# Nanobody substitutions against an Enterobacterales lipoprotein

The site on this Enterobacterales lipoprotein posed a mixed chemical problem: its strands and loops presented aromatic rings, charged side chains and exposed backbone close together. A nanobody had to cover the nonpolar surface while leaving nearby polar groups with suitable partners.

Target sequence: MNHYLRAFVISFFLTGCGNHLVFEPNKLPDGYIDQEYYVPITISGGTGPVVDLSYEIHPSNSGLKLVFSEKKYYTKYVYNNFTIEGKPQLQGIVTINIRGGVVASAGQYFEKQYEINIQK

Starting nanobody: ELQLVESGGGLVQAGGSLTVSCAASGFTFSNFPMGWSRQAPGKERELVAAISILGSPAYADTVKGRFTISRDNAKNTLYLQMNSLKPEDTAMYYCAKRILYRGSESYYWGQGTQVTVSG

Predicted complex (target, then binder):
Amino acid sequence: MNHYLRAFVISFFLTGCGNHLVFEPNKLPDGYIDQEYYVPITISGGTGPVVDLSYEIHPSNSGLKLVFSEKKYYTKYVYNNFTIEGKPQLQGIVTINIRGGVVASAGQYFEKQYEINIQK
Amino acid sequence: ELQLVESGGGLVQAGGSLTVSCAASGFTFSNFPMGWSRQAPGKERELVAAISILGSPAYADTVKGRFTISRDNAKNTLYLQMNSLKPEDTAMYYCAKRILYRGSESYYWGQGTQVTVSG
Repeated sequence: MNHYLRAFVISFFLTGCGNHLVFEPNKLPDGYIDQEYYVPITISGGTGPVVDLSYEIHPSNSGLKLVFSEKKYYTKYVYNNFTIEGKPQLQGIVTINIRGGVVASAGQYFEKQYEINIQK
Repeated sequence: ELQLVESGGGLVQAGGSLTVSCAASGFTFSNFPMGWSRQAPGKERELVAAISILGSPAYADTVKGRFTISRDNAKNTLYLQMNSLKPEDTAMYYCAKRILYRGSESYYWGQGTQVTVSG
């Protein structure tokens, strides 16, 4: 039995741009239930300022939030500097997913996932 | 159960003004950039305005200076104020939640509200 499988593999390689944003710190320290948590974050290494950002925190009732500076570049807020802060309410892993880009063009997008281990 | 519910569309004379709004639910509204797109009959859908999580607006050239996007995070509501309306602004207007995933941009849209500009 001869299988002429003509696999048309048109792979759309989304080749990532050569510029990678750097998140400092790369990993987050552990937190503790009902203790103040405060970690400044810096995004660097882009071709311009971060002007586009969205994020999710899971679980949403973690007791943690992102707090952004009101710094602007011309008329746009910039998101290169923020803090992760609050008082954790739940033991376990808190996941923070951050997505964004430096311009409105299809130039430089990023995704960053942070995990925080919350101990008793 | 993410929902975007547009309202405030209607018939308006050329040169007039109209505000459309979008009630959002099922996600943390303040954490996401939002936008307005429109689609006229026989045309492609186009993004006409966008707003960042802290309120930085951006506009398509075709509407810049006439349209104003705003958000009220306390009410989970997005607005589009449309001034100096032209017949070419006639379209179904959609509230858009921007989704950026693996370097790709996509949108979740509501049901839309019709804006008709007669002239």

All structures and binding outcomes here came from computation, not from experiment. Each design was compared with the parent, the best design up to that point. Numbering is sequential along each chain rather than by an antibody scheme, and residues belong to the nanobody unless marked as the target's.

## I53T

I53 in CDR2 sat against a hydrophobic cluster of target L53, Y55, F68 and Y79. The predicted effect of threonine was negative. T53 hydrogen-bonded to the backbone of target L53 but gave up the packing, suggesting that one polar contact could not replace the nonpolar coverage.

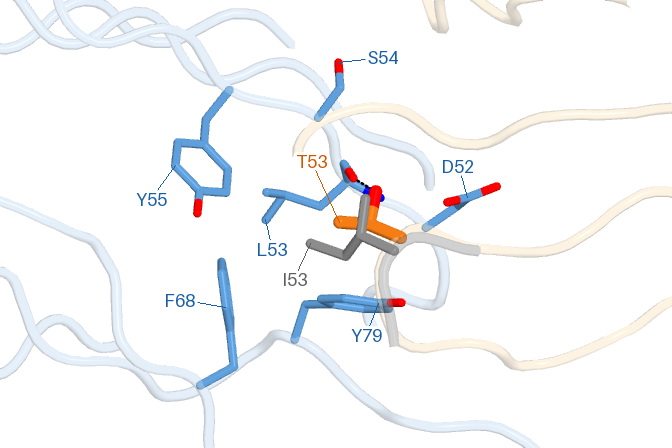
I53T near target L53, Y55, F68 and Y79, with the old side chain in gray, the new one in orange and the target's residues in blue. Each close-up shows one of several predicted models, with close polar atoms joined by dashes; the description keeps to bonds found in a majority of the models.

## R102I

R102 in CDR3 made a backbone hydrogen bond to target E111. Isoleucine had a negative predicted effect. The pose shifted, the bond disappeared and I102 only grazed target Y109. Losing a positive charge near the glutamate may have contributed.

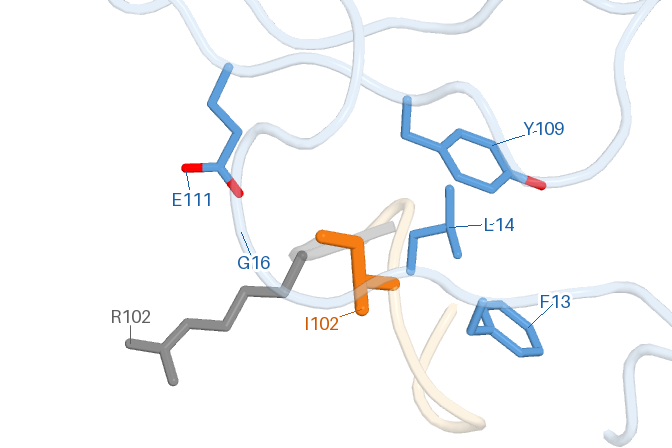
R102I with target F13, L14, G16, Y109 and E111.

## P33V

P33 in CDR1 rested on target L53 and S54. With valine the predicted effect was positive, and this design became the parent. V33 touched target D52, L53 and S54 only lightly, but the nanobody moved, bringing L54 against target F68 and letting E105 hydrogen-bond to target Y109. Removing proline's backbone constraint may have allowed a better fit.

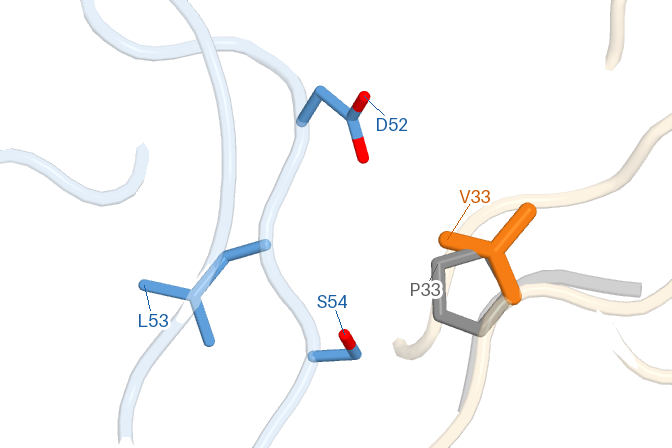
P33V beside target D52, L53 and S54.

## P57T+A58D

In CDR2, P57 brushed target K76 and A58 had no lasting contact. The pair's predicted effect was positive, and both were carried forward. D58 formed a salt bridge with target K76, while T57 stayed marginal. In the adjusted pose, the V33 backbone bonded to target S54 and L100 met target G100. Charge pairing was a plausible cause, although neither substitution was tested alone.

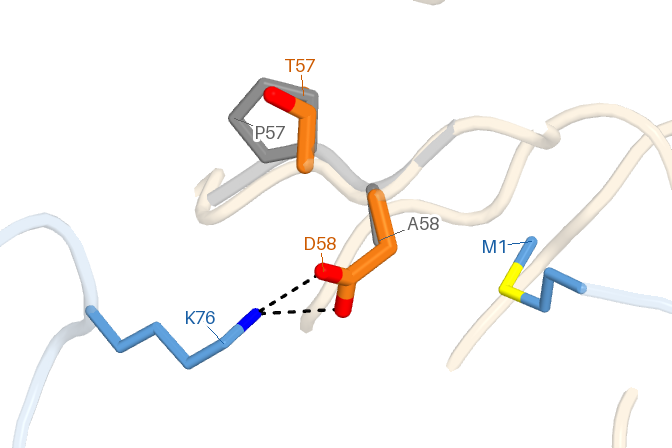
P57T+A58D near target M1 and K76, with the old nanobody laid onto the new pose.

## N31Y

N31 in CDR1 engaged target Y55 through packing, a backbone-to-backbone hydrogen bond and a further hydrogen bond. Tyrosine's predicted effect was strongly negative. Y31 kept the backbone pairing and spread over target Y55, E56 and I57, but lost the additional bond. Backbone bonds from V33 to target S54 and from L54 to target Y79 also vanished, so the larger ring probably displaced the nanobody.

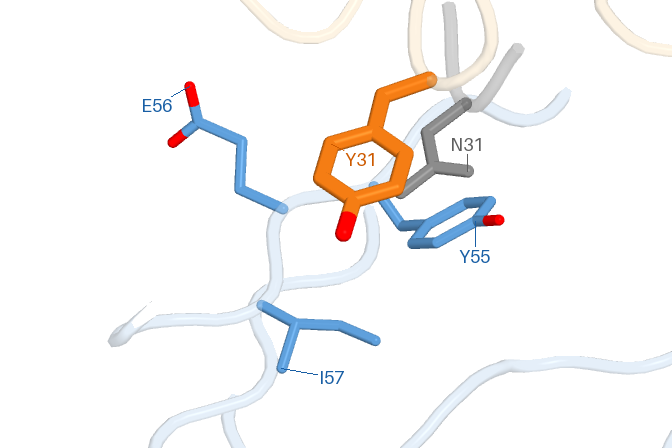
N31Y alongside target Y55, E56 and I57.

## L100F

L100 in CDR3 lay against target R99, G100 and Y109, with a backbone hydrogen bond to that arginine. The predicted effect of phenylalanine was neutral, and the parent stayed. F100 covered the same residues without the bond, and E105 came close to the like-charged target D52. The extra bulk apparently offered no net advantage.

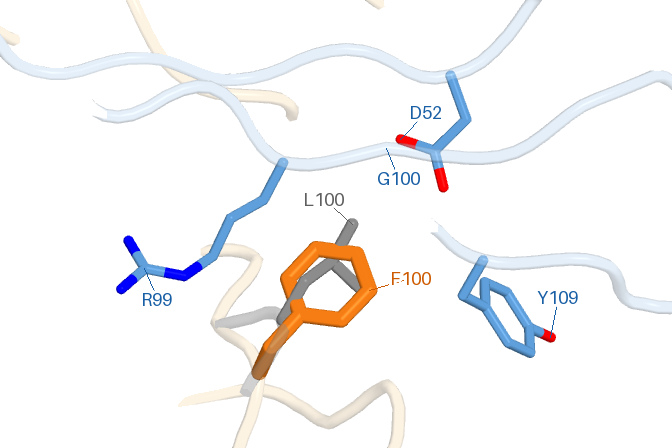
L100F among target D52, R99, G100 and Y109.

## G55V

G55 in CDR2 made only glancing contact with target Y77. Introducing valine had a negative predicted effect. V55 found no steady partner, L54 lost its backbone bond to target Y79, and S56 came off target K76. Glycine may have permitted a loop shape that a branched residue could not easily adopt.

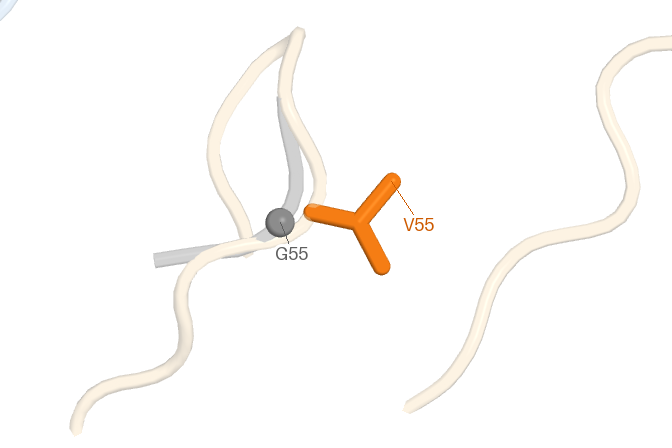
G55V, with no target residue close enough to be drawn.

## Y107L

Y107 in CDR3 only just reached target H3 and R6. For leucine, the predicted effect was neutral. L107 had no stable contact. Bonds from L100 to target R99 and from E105 to target Y109 were lost, perhaps offset by a new one from the T57 backbone to target K76.

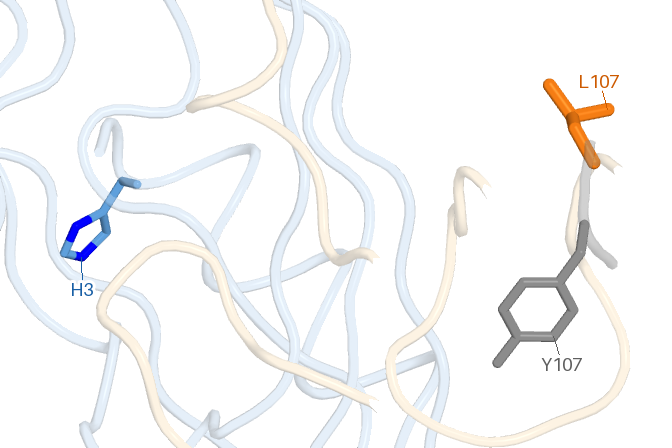
L107 replacing Y107 (Y107L), shown with target H3.

## V33Y

V33 bonded through its backbone to target S54. Tyrosine made no appreciable predicted difference, so valine remained. Y33 kept that bond and added packing against target D52. Both residues have the backbone NH that proline lacks, which may have mattered more than side-chain size.

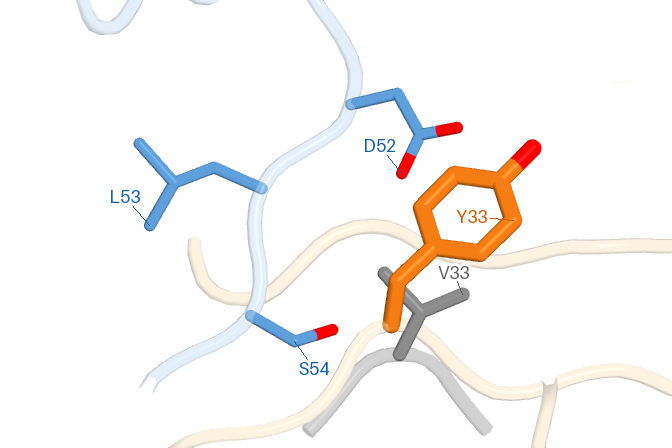
V33Y next to target D52, L53 and S54.

## L54E+Y59L

In CDR2, L54 nestled against target F68, Y77 and Y79 and made a backbone bond to the last of these, while Y59 had no steady contact. Together the substitutions had a strongly negative predicted effect. No reliable pose emerged. Placing a carboxylate among aromatic rings was the likelier problem, but Y59L could not be excluded.

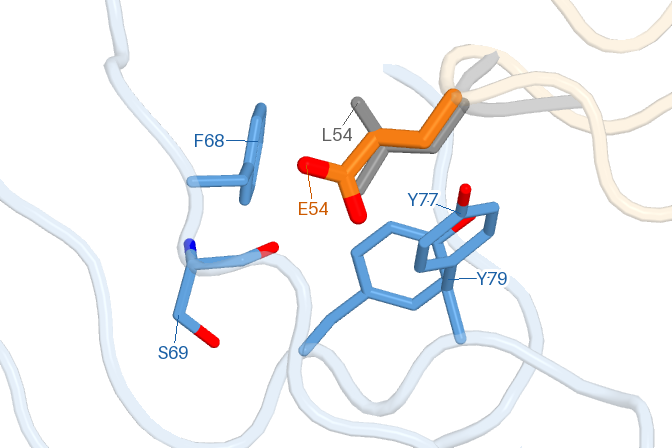
L54E with target F68, S69, Y77 and Y79.

## I53Y+G103L

I53 occupied the cluster of target L53, Y55, F68 and Y79, while G103 in CDR3 skimmed target G107 and Y109. The predicted effect was strongly negative, and the complex could not be modelled with confidence. Tyrosine may have crowded the cluster, leucine may have distorted CDR3, or both.

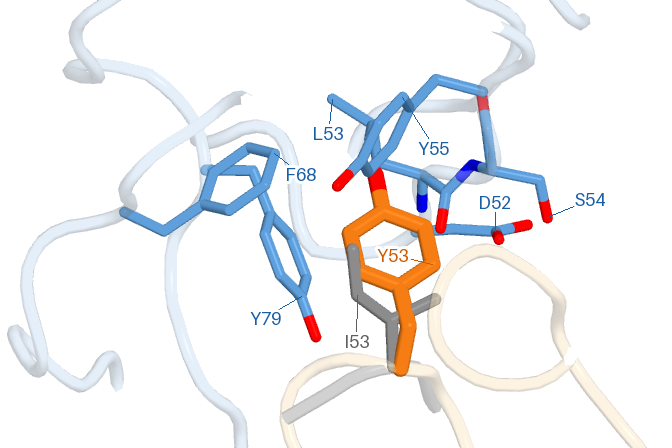
I53Y laid onto the parent's pose, near target L53, Y55, F68 and Y79.

## Y107G

This substitution removed the side chain that lightly touched target H3 and R6. Its predicted effect was neutral. G107 had no lasting contact, and T57 gained a backbone bond to target K76. The salt bridge from R98 to target D52 was lost, as were the bonds to target R99 and Y109. The contacts did not explain why these losses cost so little.

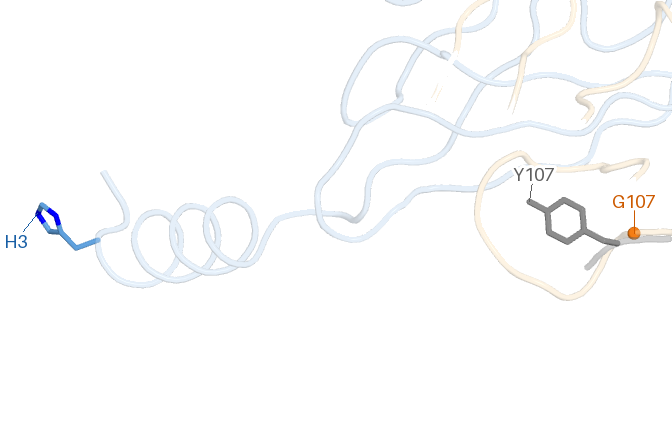
Y107G shown with target H3.

## N31D

Aspartate replaced the similarly shaped N31, which packed against and hydrogen-bonded to target Y55. A strongly negative predicted effect followed, with no trustworthy pose. Aspartate lacks the amide's hydrogen-bond donor and would put a negative charge near target E56, and either change could have been responsible.

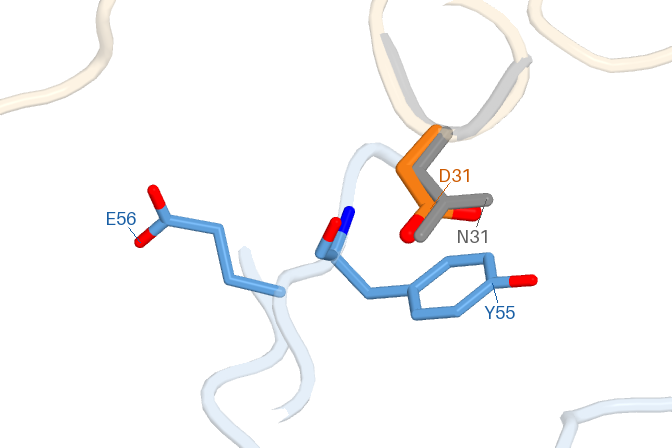
N31D laid onto the parent's pose, beside target Y55 and E56.

## S56N

S56 in CDR2 leaned on target K76 and hydrogen-bonded to the backbone of target Y77. The predicted effect of asparagine was negative. N56 retained those contacts, packed against target Y77 and added a bond to the backbone of target V51 as the pose shifted. The richer contacts left the outcome unexplained.

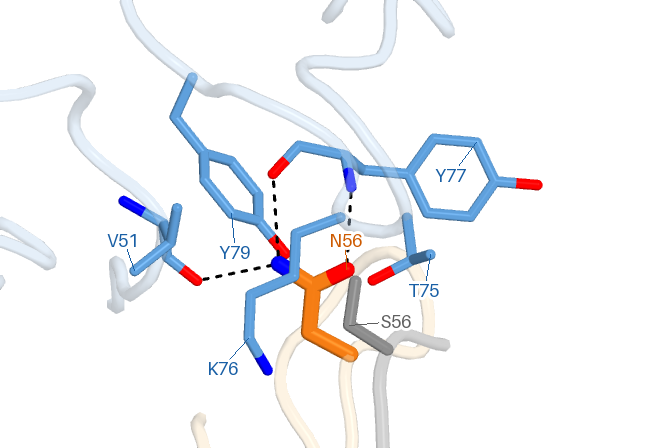
S56N among target V51, T75, K76, Y77 and Y79.

## S104G

S104 in CDR3 lay at the edge of target Y109. Glycine had a positive predicted effect and was carried forward. G104 remained peripheral, but L100 moved its packing from target R99 to target D52, and Y101 settled against the arginine. Added flexibility probably let the loop seat its other residues better.

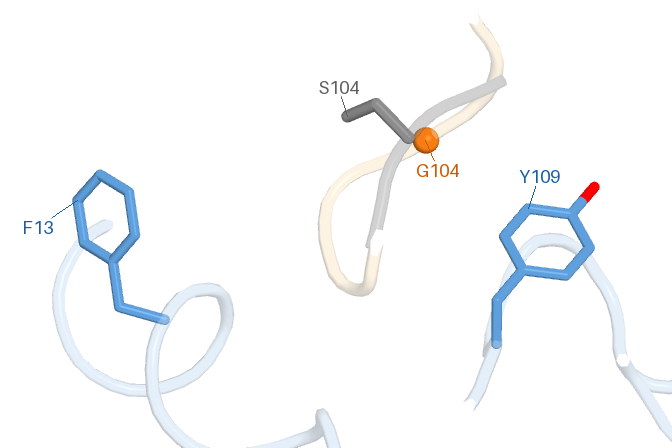
S104G near target F13 and Y109.

## S56N+L100F

In the new parent, S56 contacted target K76 and Y77, and L100 covered target D52, G100 and Y109. The combined predicted effect was strongly negative. N56 again added a bond to target V51, F100 engaged target R99 in place of target D52, and R102 lost its bond to target E111. Phenylalanine may have undone the CDR3 arrangement that came with S104G, compounding the cost of S56N, though neither was tested alone in this parent.

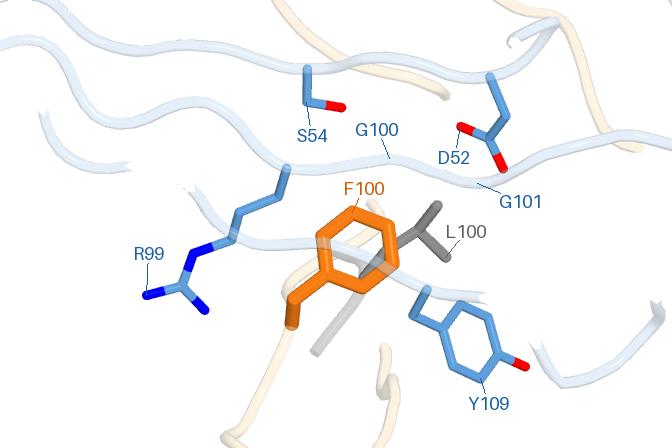
L100F from the paired design, with target D52, R99, G100 and Y109.

## N31I+Y101V

N31 held its hydrogen bonds to target Y55, and Y101 in CDR3 rested on target R99. Replacing both gave a strongly negative predicted effect and left the pose uncertain. Losing the amide fitted the other results at position 31, although removing the Y101 ring could also have contributed.

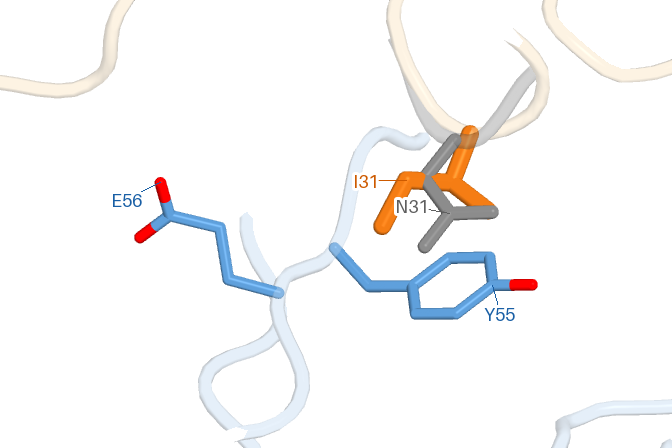
N31I laid onto the parent's pose, near target Y55 and E56.

## R102S

R102 still bonded through its backbone to target E111. With serine, the predicted effect was negative. S102 preserved that bond, but Y101 lost its packing on target R99. Since both isoleucine and serine fell short, arginine's charge or length probably mattered beyond the backbone contact.

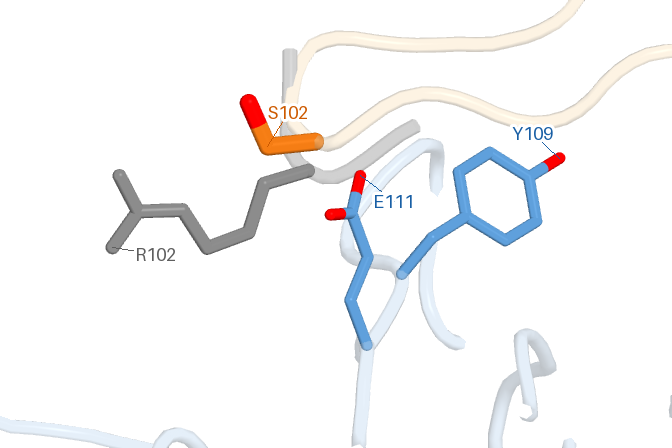
R102S beside target Y109 and E111.

## Final design: P33V+P57T+A58D+S104G

The best design of the series carried these substitutions and ranked far above the start, with a confidently predicted interface.

Final sequence: ELQLVESGGGLVQAGGSLTVSCAASGFTFSNFVMGWSRQAPGKERELVAAISILGSTDYADTVKGRFTISRDNAKNTLYLQMNSLKPEDTAMYYCAKRILYRGGESYYWGQGTQVTVSG

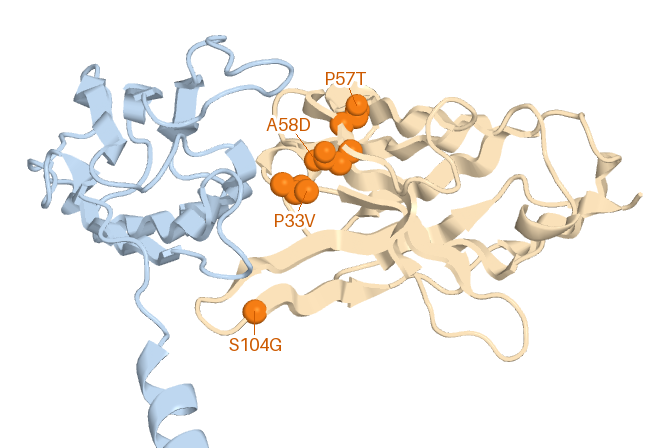
The whole final complex, with the target in pale blue, the nanobody in pale orange and the side chains that differ from the start as orange spheres.

## What the predictions favored

The predictions favored aliphatic side chains at nanobody positions 53 and 54, covering the patch formed by target L53, Y55, F68, Y77 and Y79. Beside this patch they favored asparagine at 31, bonded to target Y55, and a residue at 33 whose backbone could bond to target S54. CDR2 did best with glycine at 55, a small serine at 56, and the T57 and D58 pair that placed an acid beside target K76.

In CDR3, the preferred arrangement had leucine at 100 over target D52, G100 and Y109, tyrosine at 101 against target R99, arginine at 102 near target E111, and glycine at 104. Position 107 was tolerant. The changes to avoid, on these predictions, were replacing N31 or R102, enlarging 55 or 56, and making 53 small and polar. Paired designs also cautioned, less directly, against an aromatic ring at 53 or a negative charge at 54.